# Changing a minibinder against Mal d 1, step by step

The target was the major allergen Mal d 1.

Target sequence: MVVKTKQDQITVGVAVEALWKAMALDAVIVIPKIMSSIVRSIDVIEGDGGLGSVLLFNLATYSVESNRVQTEKIVELDESQYRYALQVVKGPALTLRNFSALTSFFQLRKMGEQETLVDMKVEYETEKEEANSGEIAMQPVTSYIQLLEKYLLES

Starting binder sequence: VDEAYNAQLEAEGMGGLKGKKPTPKIKEAFNKFAEKKIKYKESGSKEDYKEFFEAAKEAGRVLLEEYDIKDVLKFMQNFLTSDELKELEEILKQ

This is the structural model for those sequences.
Amino acid sequence: MVVKTKQDQITVGVAVEALWKAMALDAVIVIPKIMSSIVRSIDVIEGDGGLGSVLLFNLATYSVESNRVQTEKIVELDESQYRYALQVVKGPALTLRNFSALTSFFQLRKMGEQETLVDMKVEYETEKEEANSGEIAMQPVTSYIQLLEKYLLES
Amino acid sequence: VDEAYNAQLEAEGMGGLKGKKPTPKIKEAFNKFAEKKIKYKESGSKEDYKEFFEAAKEAGRVLLEEYDIKDVLKFMQNFLTSDELKELEEILKQ
């Protein structure tokens, strides 16, 4: 069992406070709006929506019941440092994507009034070694930040 | 295909699948592929592997009706090992 990491940074053209609110505070409302073809809705099934809470993602597609939901746990949430992390507990991100563990970490840093630097990290485990597993694990994380940017710029 | 497939599709203007929602035909093919992968993952049998990879080929062919092969392979890499993806690529180029 080998825990590996992949890190990346991107800069987005939105205010840090707006990005933080959309990402960490309003995820239950925002994610189904920006990913409507994938996520039908999100329920908080443990906790109050803060650190340690478990979110159940009701997924928009699949004929097999075991693939219709994914659960993720908030394992970091620090508003003073703009740190946020989601750990996949169960679901197709693990059962279909060749990972045995997958956790995504974010830290936001203000660079200007409409400019935020996003530090992204994924921690992952695989059952088989694959050279490009880090890029594969990171791609949805990068895509999510880009969708948040688009949402905020259009709203 | 869930968070991985559709997040990648939407975030990148479909990750090479160009802003389209999956058609019913694509959804059906991918759901069959997903079912066969889970069955193979549970059993490890040669017969289940064959069924899984046949479903992968069908999903790839269905996706090619709407998308370029590079985009199809970029999507399928989420679910296949590098050896499986290379084999799929050879088949789809025929």

Every structure and every verdict on binding here came from computation, not from experiment.

## Step 1: E3W + K37N

Binder E3, in helix 1, had no lasting contact with the target. K37, in helix 2, lay against target L96 and hydrogen-bonded to its backbone and to N98.

Predicted affinity fell, and the starting design remained the current lead. The variant could not be placed reliably on the target. Asparagine may have been too short to replace the lysine's bonds, though the tryptophan could also have contributed.

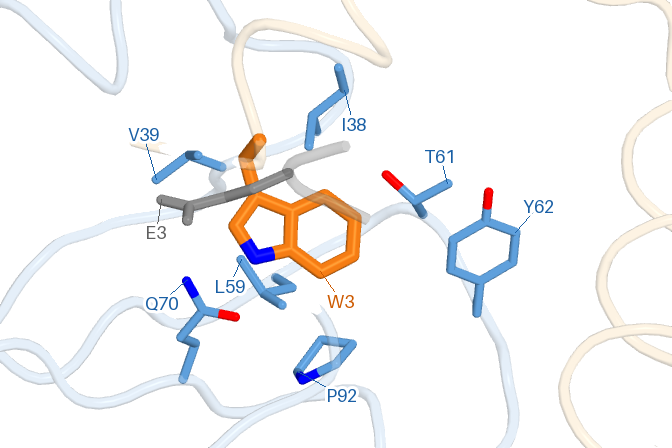
E3W, with the old side chain in gray, the new one in orange and target residues including I38, L59 and Y62 in blue. In every panel, a dashed line is a polar contact in that particular model; some don't hold up in repeat predictions, and the text doesn't count them.

## Step 2: A4E + N31D

A4, in helix 1, had no regular partner, while N31, in helix 2, rested on target Y62.

The modelled interface improved, and both changes were carried forward. In a shifted pose, E4 formed a salt bridge with target K150. D31 formed another with target R68, touched S63 and hydrogen-bonded to the V64 backbone. Binder Y5 reached target S37, and binder Q8 bonded to the S36 and S37 backbone. The new charge pairs and the better seating of helix 1 may both have helped.

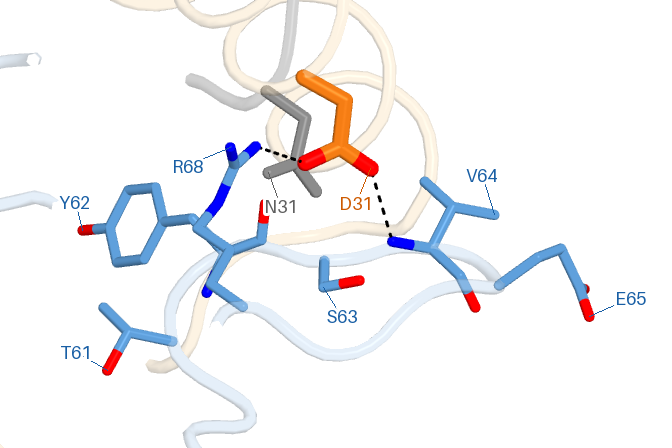
N31D beside target Y62, S63, V64 and R68.

## Step 3: L17K + D83N

The binder's loop residue L17 leaned on target Y62, and D83, in helix 5, made a salt bridge with target K128.

This pair scored below the current lead. Neither new residue held a contact, and the binder moved, separating its E4 from target K150 and its Y5 from S37. Giving up a hydrophobic contact and a charge pair together was the likely cost.

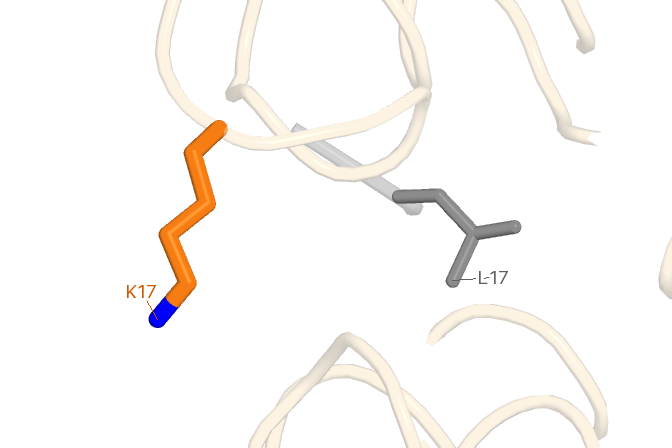
L17K, with the old binder laid onto the new pose and no target residue close enough to draw.

## Step 4: E12F + T81H

E12, in helix 1, sat against target I38 and L59. T81, in a binder loop, only grazed target N98 and E130.

Predicted affinity rose, making this the current lead. F12 contacted target M35, I38, L59 and P92, a nonpolar patch that presumably suited a ring better than a carboxylate. H81 settled against target N98 and K128 and hydrogen-bonded to E130. Together these gains apparently outweighed losses elsewhere, including binder E4's salt bridge.

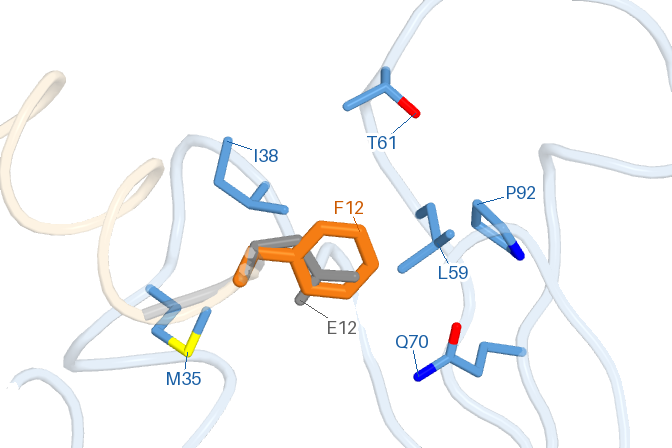
E12F among target M35, I38, L59 and P92.

## Step 5: E10N + L80I

E10, in helix 1, hydrogen-bonded to target Q139, and the binder's loop residue L80 bonded through its backbone to target N98.

Predicted affinity was essentially unchanged, so the current lead stayed. N10 reached Q139 through its own backbone, and I80 kept the bond to N98. Backbone bonds need no particular side chain, which may explain the tolerance.

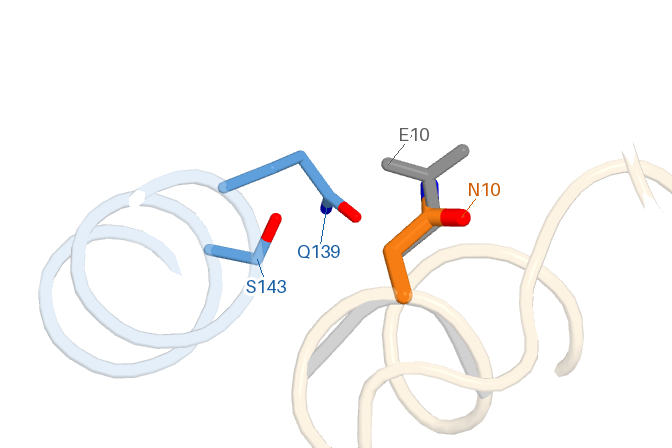
E10N near target Q139 and S143.

## Step 6: E10F + A11M

Next to E10 and its bond to target Q139, binder A11 nestled against target M35, S143 and Y144.

The modelled interface deteriorated sharply. The pose shifted, leaving F10 and M11 with only glancing contacts around target R97, and binder Q8 lost its bonds to the S36 and S37 backbone. The added bulk probably kept helix 1 from lying close to the target.

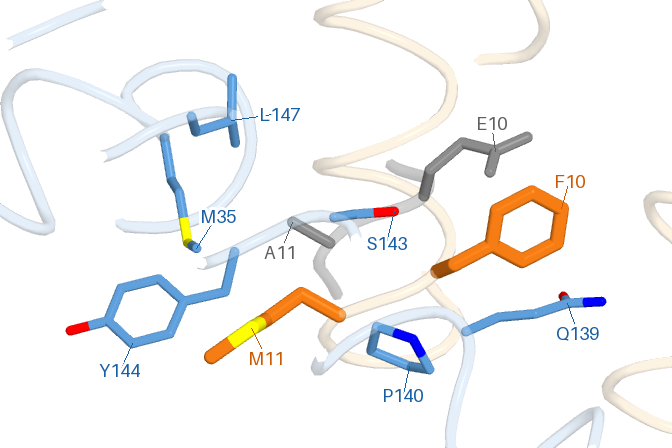
E10F + A11M with target M35, Q139, S143 and Y144.

## Step 7: A11M + F12Y

Binder A11 faced target M35, S143 and Y144, while F12 covered the patch around I38 and L59.

Predicted affinity decreased greatly. M11 met target M35, P140 and Y144, and Y12 met I38, V39 and L59, but binder Q8 again lost its bonds to S36 and S37. That loss in both A11M variants suggested crowding by methionine, although a tyrosine hydroxyl on a nonpolar patch may have added a penalty.

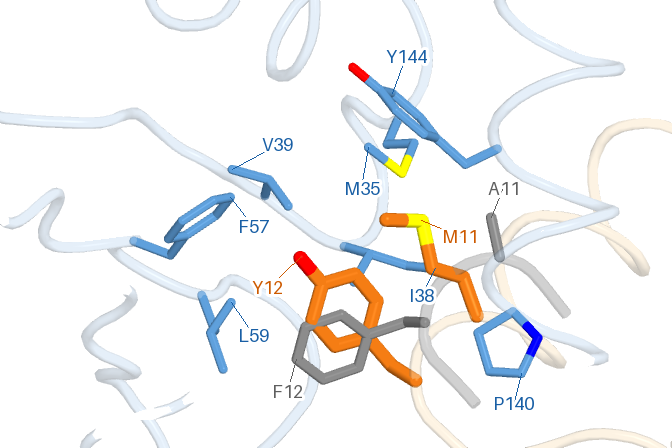
A11M + F12Y with target M35, I38, L59 and Y144.

## Step 8: Q8R + D83P

Binder Q8 touched target I34, M35 and S37, and hydrogen-bonded to the S36 and S37 backbone and the S37 side chain. D83 paired with target K128.

The combination was computed to be strongly unfavorable. R8 merely brushed target S143 and L147, and P83 had no stable partner. Arginine was probably a poor match for the loop that glutamine's amide had fitted, while proline removed a charge pair and may have disturbed helix 5.

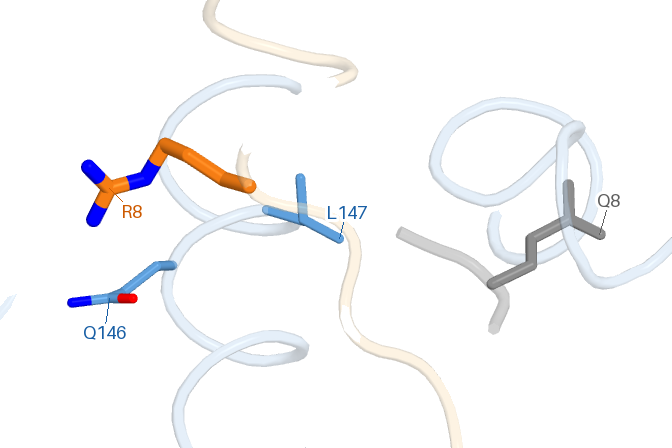
Q8R near target Q146 and L147, with the old binder laid onto the new pose.

## Step 9: K37T + K41H

Both lysines lay in helix 2. K37 bonded to target N98 and the L96 backbone, while K41 bonded to the target's L94 backbone and touched T95.

The variant scored far below the current lead. T37 still touched L96 but made no hydrogen bonds, and H41 bonded to the T95 backbone instead of L94. The shorter side chains apparently lacked the reach to reproduce the lysines' bonds.

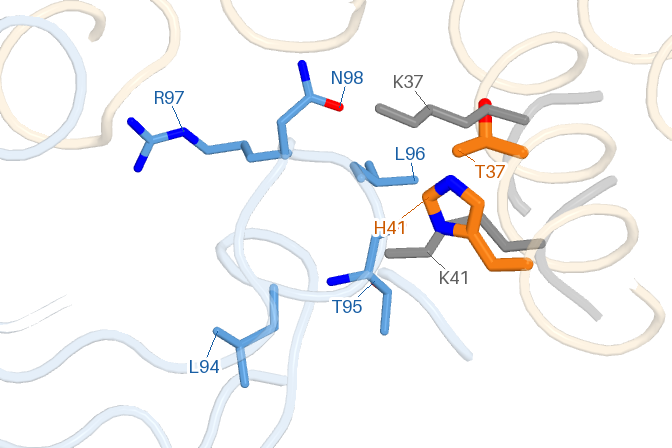
K37T + K41H along target L94 to N98.

## Step 10: A34S + K37L

A34, in helix 2, rested on target L96 alongside K37, with its bonds to L96 and N98.

Predicted affinity decreased. S34 and L37 both stayed against L96, but leucine's side chain could not donate hydrogen bonds. Binder F79 and L80 also lost their respective contacts with target R97 and N98. New bonds from binder K41 to the target backbone seemingly did not compensate.

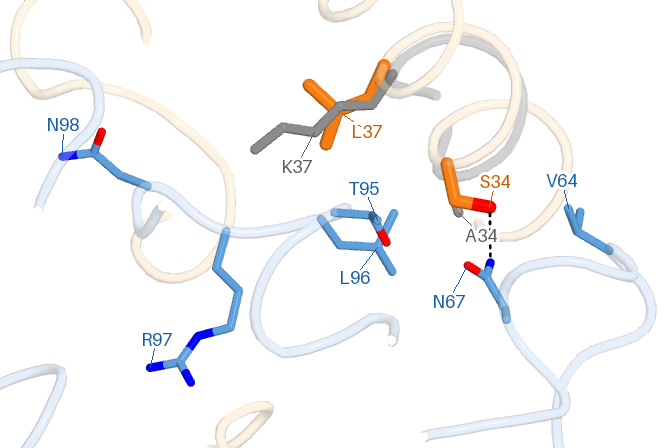
A34S + K37L beside target V64, L96 and N98.

## Step 11: E28P + K37I

E28, in helix 2, made no persistent contact, whereas K37 engaged target L96 and N98.

Predicted affinity fell steeply. P28 found no partner, and I37 touched L96 without the lysine's hydrogen bonds. Nonpolar contact again seemed insufficient at 37, and a proline within the helix may have deepened the loss.

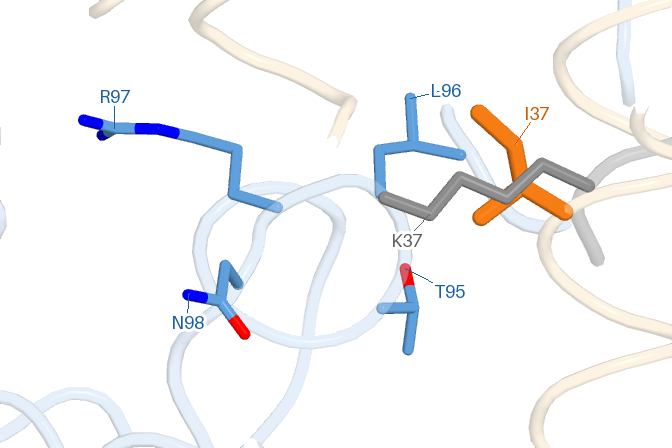
K37I next to target T95, L96, R97 and N98.

## Step 12: E10S + E35W

Binder E10 bonded to target Q139, and E35, in helix 2, lay against target V64.

The modelled interface deteriorated markedly. S10 only skimmed target P140, and W35 remained on V64. The pose changed, giving binder F12 new neighbors but costing Q8 its bonds to the target's S36 and S37 backbone. Since step 5 had tolerated replacing E10, the bulky tryptophan was a plausible cause, though it was not tested alone.

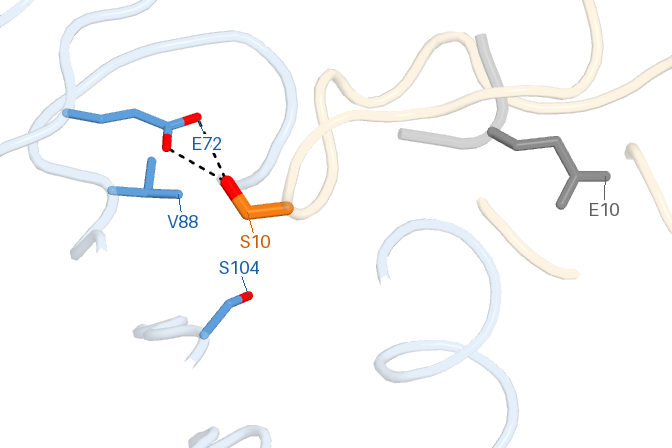
E10S with target E72, V88 and S104, the old binder laid onto the new pose.

## Step 13: Y5D + Q77K

Y5, in helix 1, leaned on target S37, and Q77, in helix 4, on target I136.

These changes were computed to be unfavorable. D5 hydrogen-bonded to S37, and K77 kept the I136 contact. The contacts did not clearly explain the result, though losing the tyrosine's broad surface was one possibility.

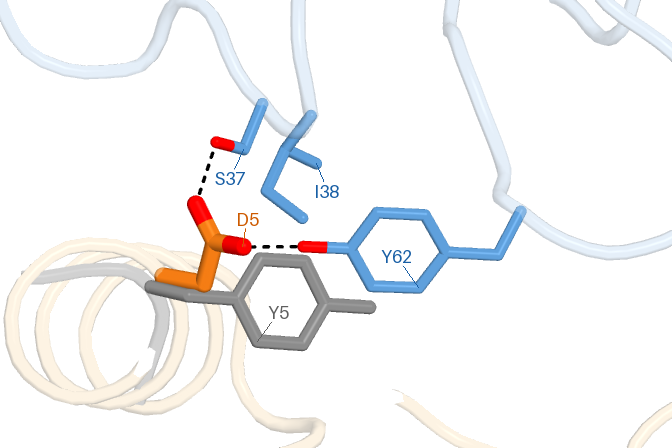
Y5D beside target S37, I38 and Y62.

## Step 14: G13Y + S82N

Both binder residues made backbone hydrogen bonds: G13, in a loop, to target R97, and S82, in helix 5, to target E130.

The design scored below the current lead. N82 kept its bond and added one to target N132, while Y13 traded the R97 bond for contact with target I38. As the binder repositioned, its Y5 and Q8 lost contacts. The loop may have needed glycine's small size or flexibility.

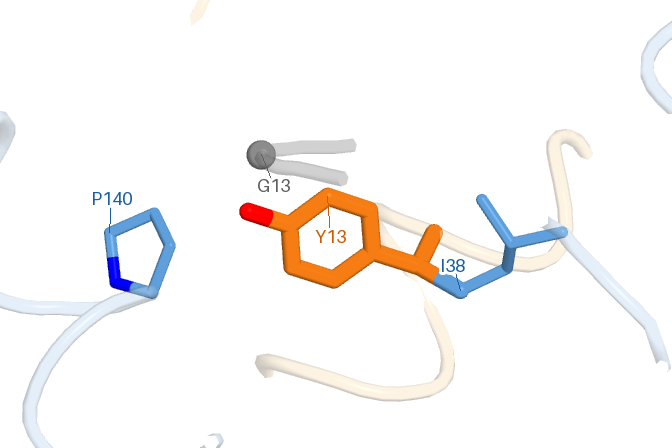
G13Y near target I38 and P140, with the old binder laid onto the new pose.

## Step 15: E10K + F12I

Binder E10 held its hydrogen bond to target Q139, and F12 spanned target M35, I38, L59 and P92.

Predicted affinity increased, and this became the current lead. K10 lay along target Q139 and S143, while I12 touched only I38. Binder Y5 also reached I38, and Q77 gained a hydrogen bond to target N132. A smaller hydrophobic residue may have let helix 1 settle better, but its effect could not be separated from the lysine's.

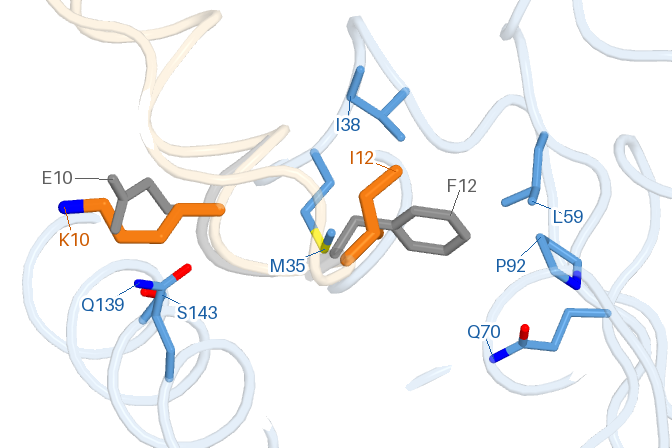
E10K + F12I with target I38, L59, Q139 and S143.

## Step 16: F30M + K37E

F30, in helix 2, had no consistent target contact. K37 still bonded to target N98 and the L96 backbone.

Predicted affinity fell sharply, and no reliable binding pose emerged. There were thus no contacts to interpret, but glutamate would be expected to repel the backbone oxygen that had accepted lysine's hydrogen bond.

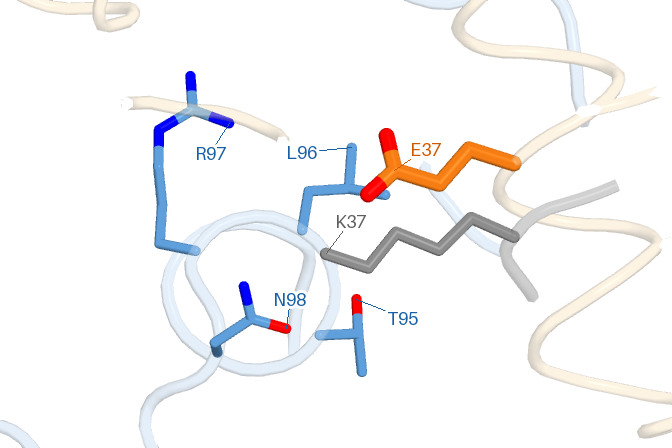
K37E with target T95, L96, R97 and N98.

## Step 17: A11P + A34V

Binder A11 sat against target M35 and S143, and A34 against target L96.

The modelled interface deteriorated severely. V34 stayed on L96, but P11 lost contact, the pose shifted, and binder Y5 and Q8 shed contacts with the target's M35 to S37 loop. Proline probably distorted helix 1, and valine may have crowded L96.

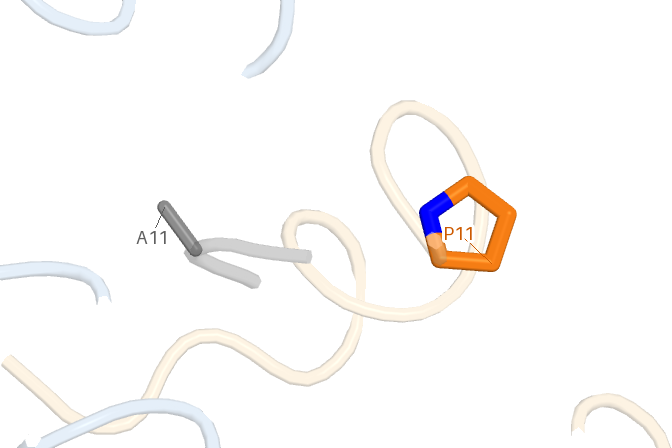
A11P, with the old binder laid onto the new pose and no target residue near enough to draw.

## The final design and what the target wanted

The best design came from step 15 and scored far above the start, with a confidently predicted interface. Relative to the starting binder, it carried A4E + E10K + E12I + N31D + T81H.

Final binder sequence: VDEEYNAQLKAIGMGGLKGKKPTPKIKEAFDKFAEKKIKYKESGSKEDYKEFFEAAKEAGRVLLEEYDIKDVLKFMQNFLHSDELKELEEILKQ

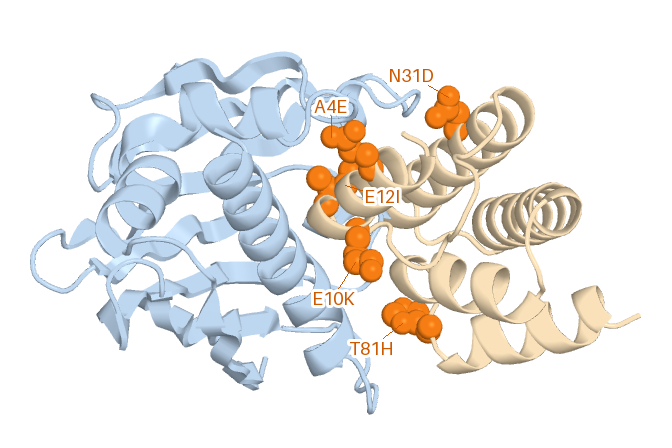
The whole final complex, with the target in pale blue, the binder in pale orange and side chains that differ from the start as orange spheres.

Because changes came in pairs, the preferences at single positions were inferences. In binder helix 1, the predictions favored aromatic Y5 against target S37 and I38, the Q8 amide bonded to the S36 and S37 backbone, and a small A11 against M35 and S143. Position 12 was best served by a nonpolar side chain facing target I38, while position 10 accepted glutamate, asparagine or lysine.

In helix 2, they favored long hydrogen-bond donors: K37 for target L96 and N98, and K41 for target L94. Every variant that replaced K37 lowered predicted affinity. Binder A34, I38 and, from helix 4, F79 supplied nonpolar surface around target L96, while binder D31 met target Y62 and S63.

Farther along the binder, the favored arrangement was largely polar: Q77 at target N132 and I136, the L80 backbone at N98, H81 at N98 and K128, S82 at E130, and acidic D83 opposite K128.

The predictions argued against bulk at binder positions 11 and 13, proline in the helices, removing the charge at 83, and changes that pulled Q8 away from the target's S36 and S37 backbone.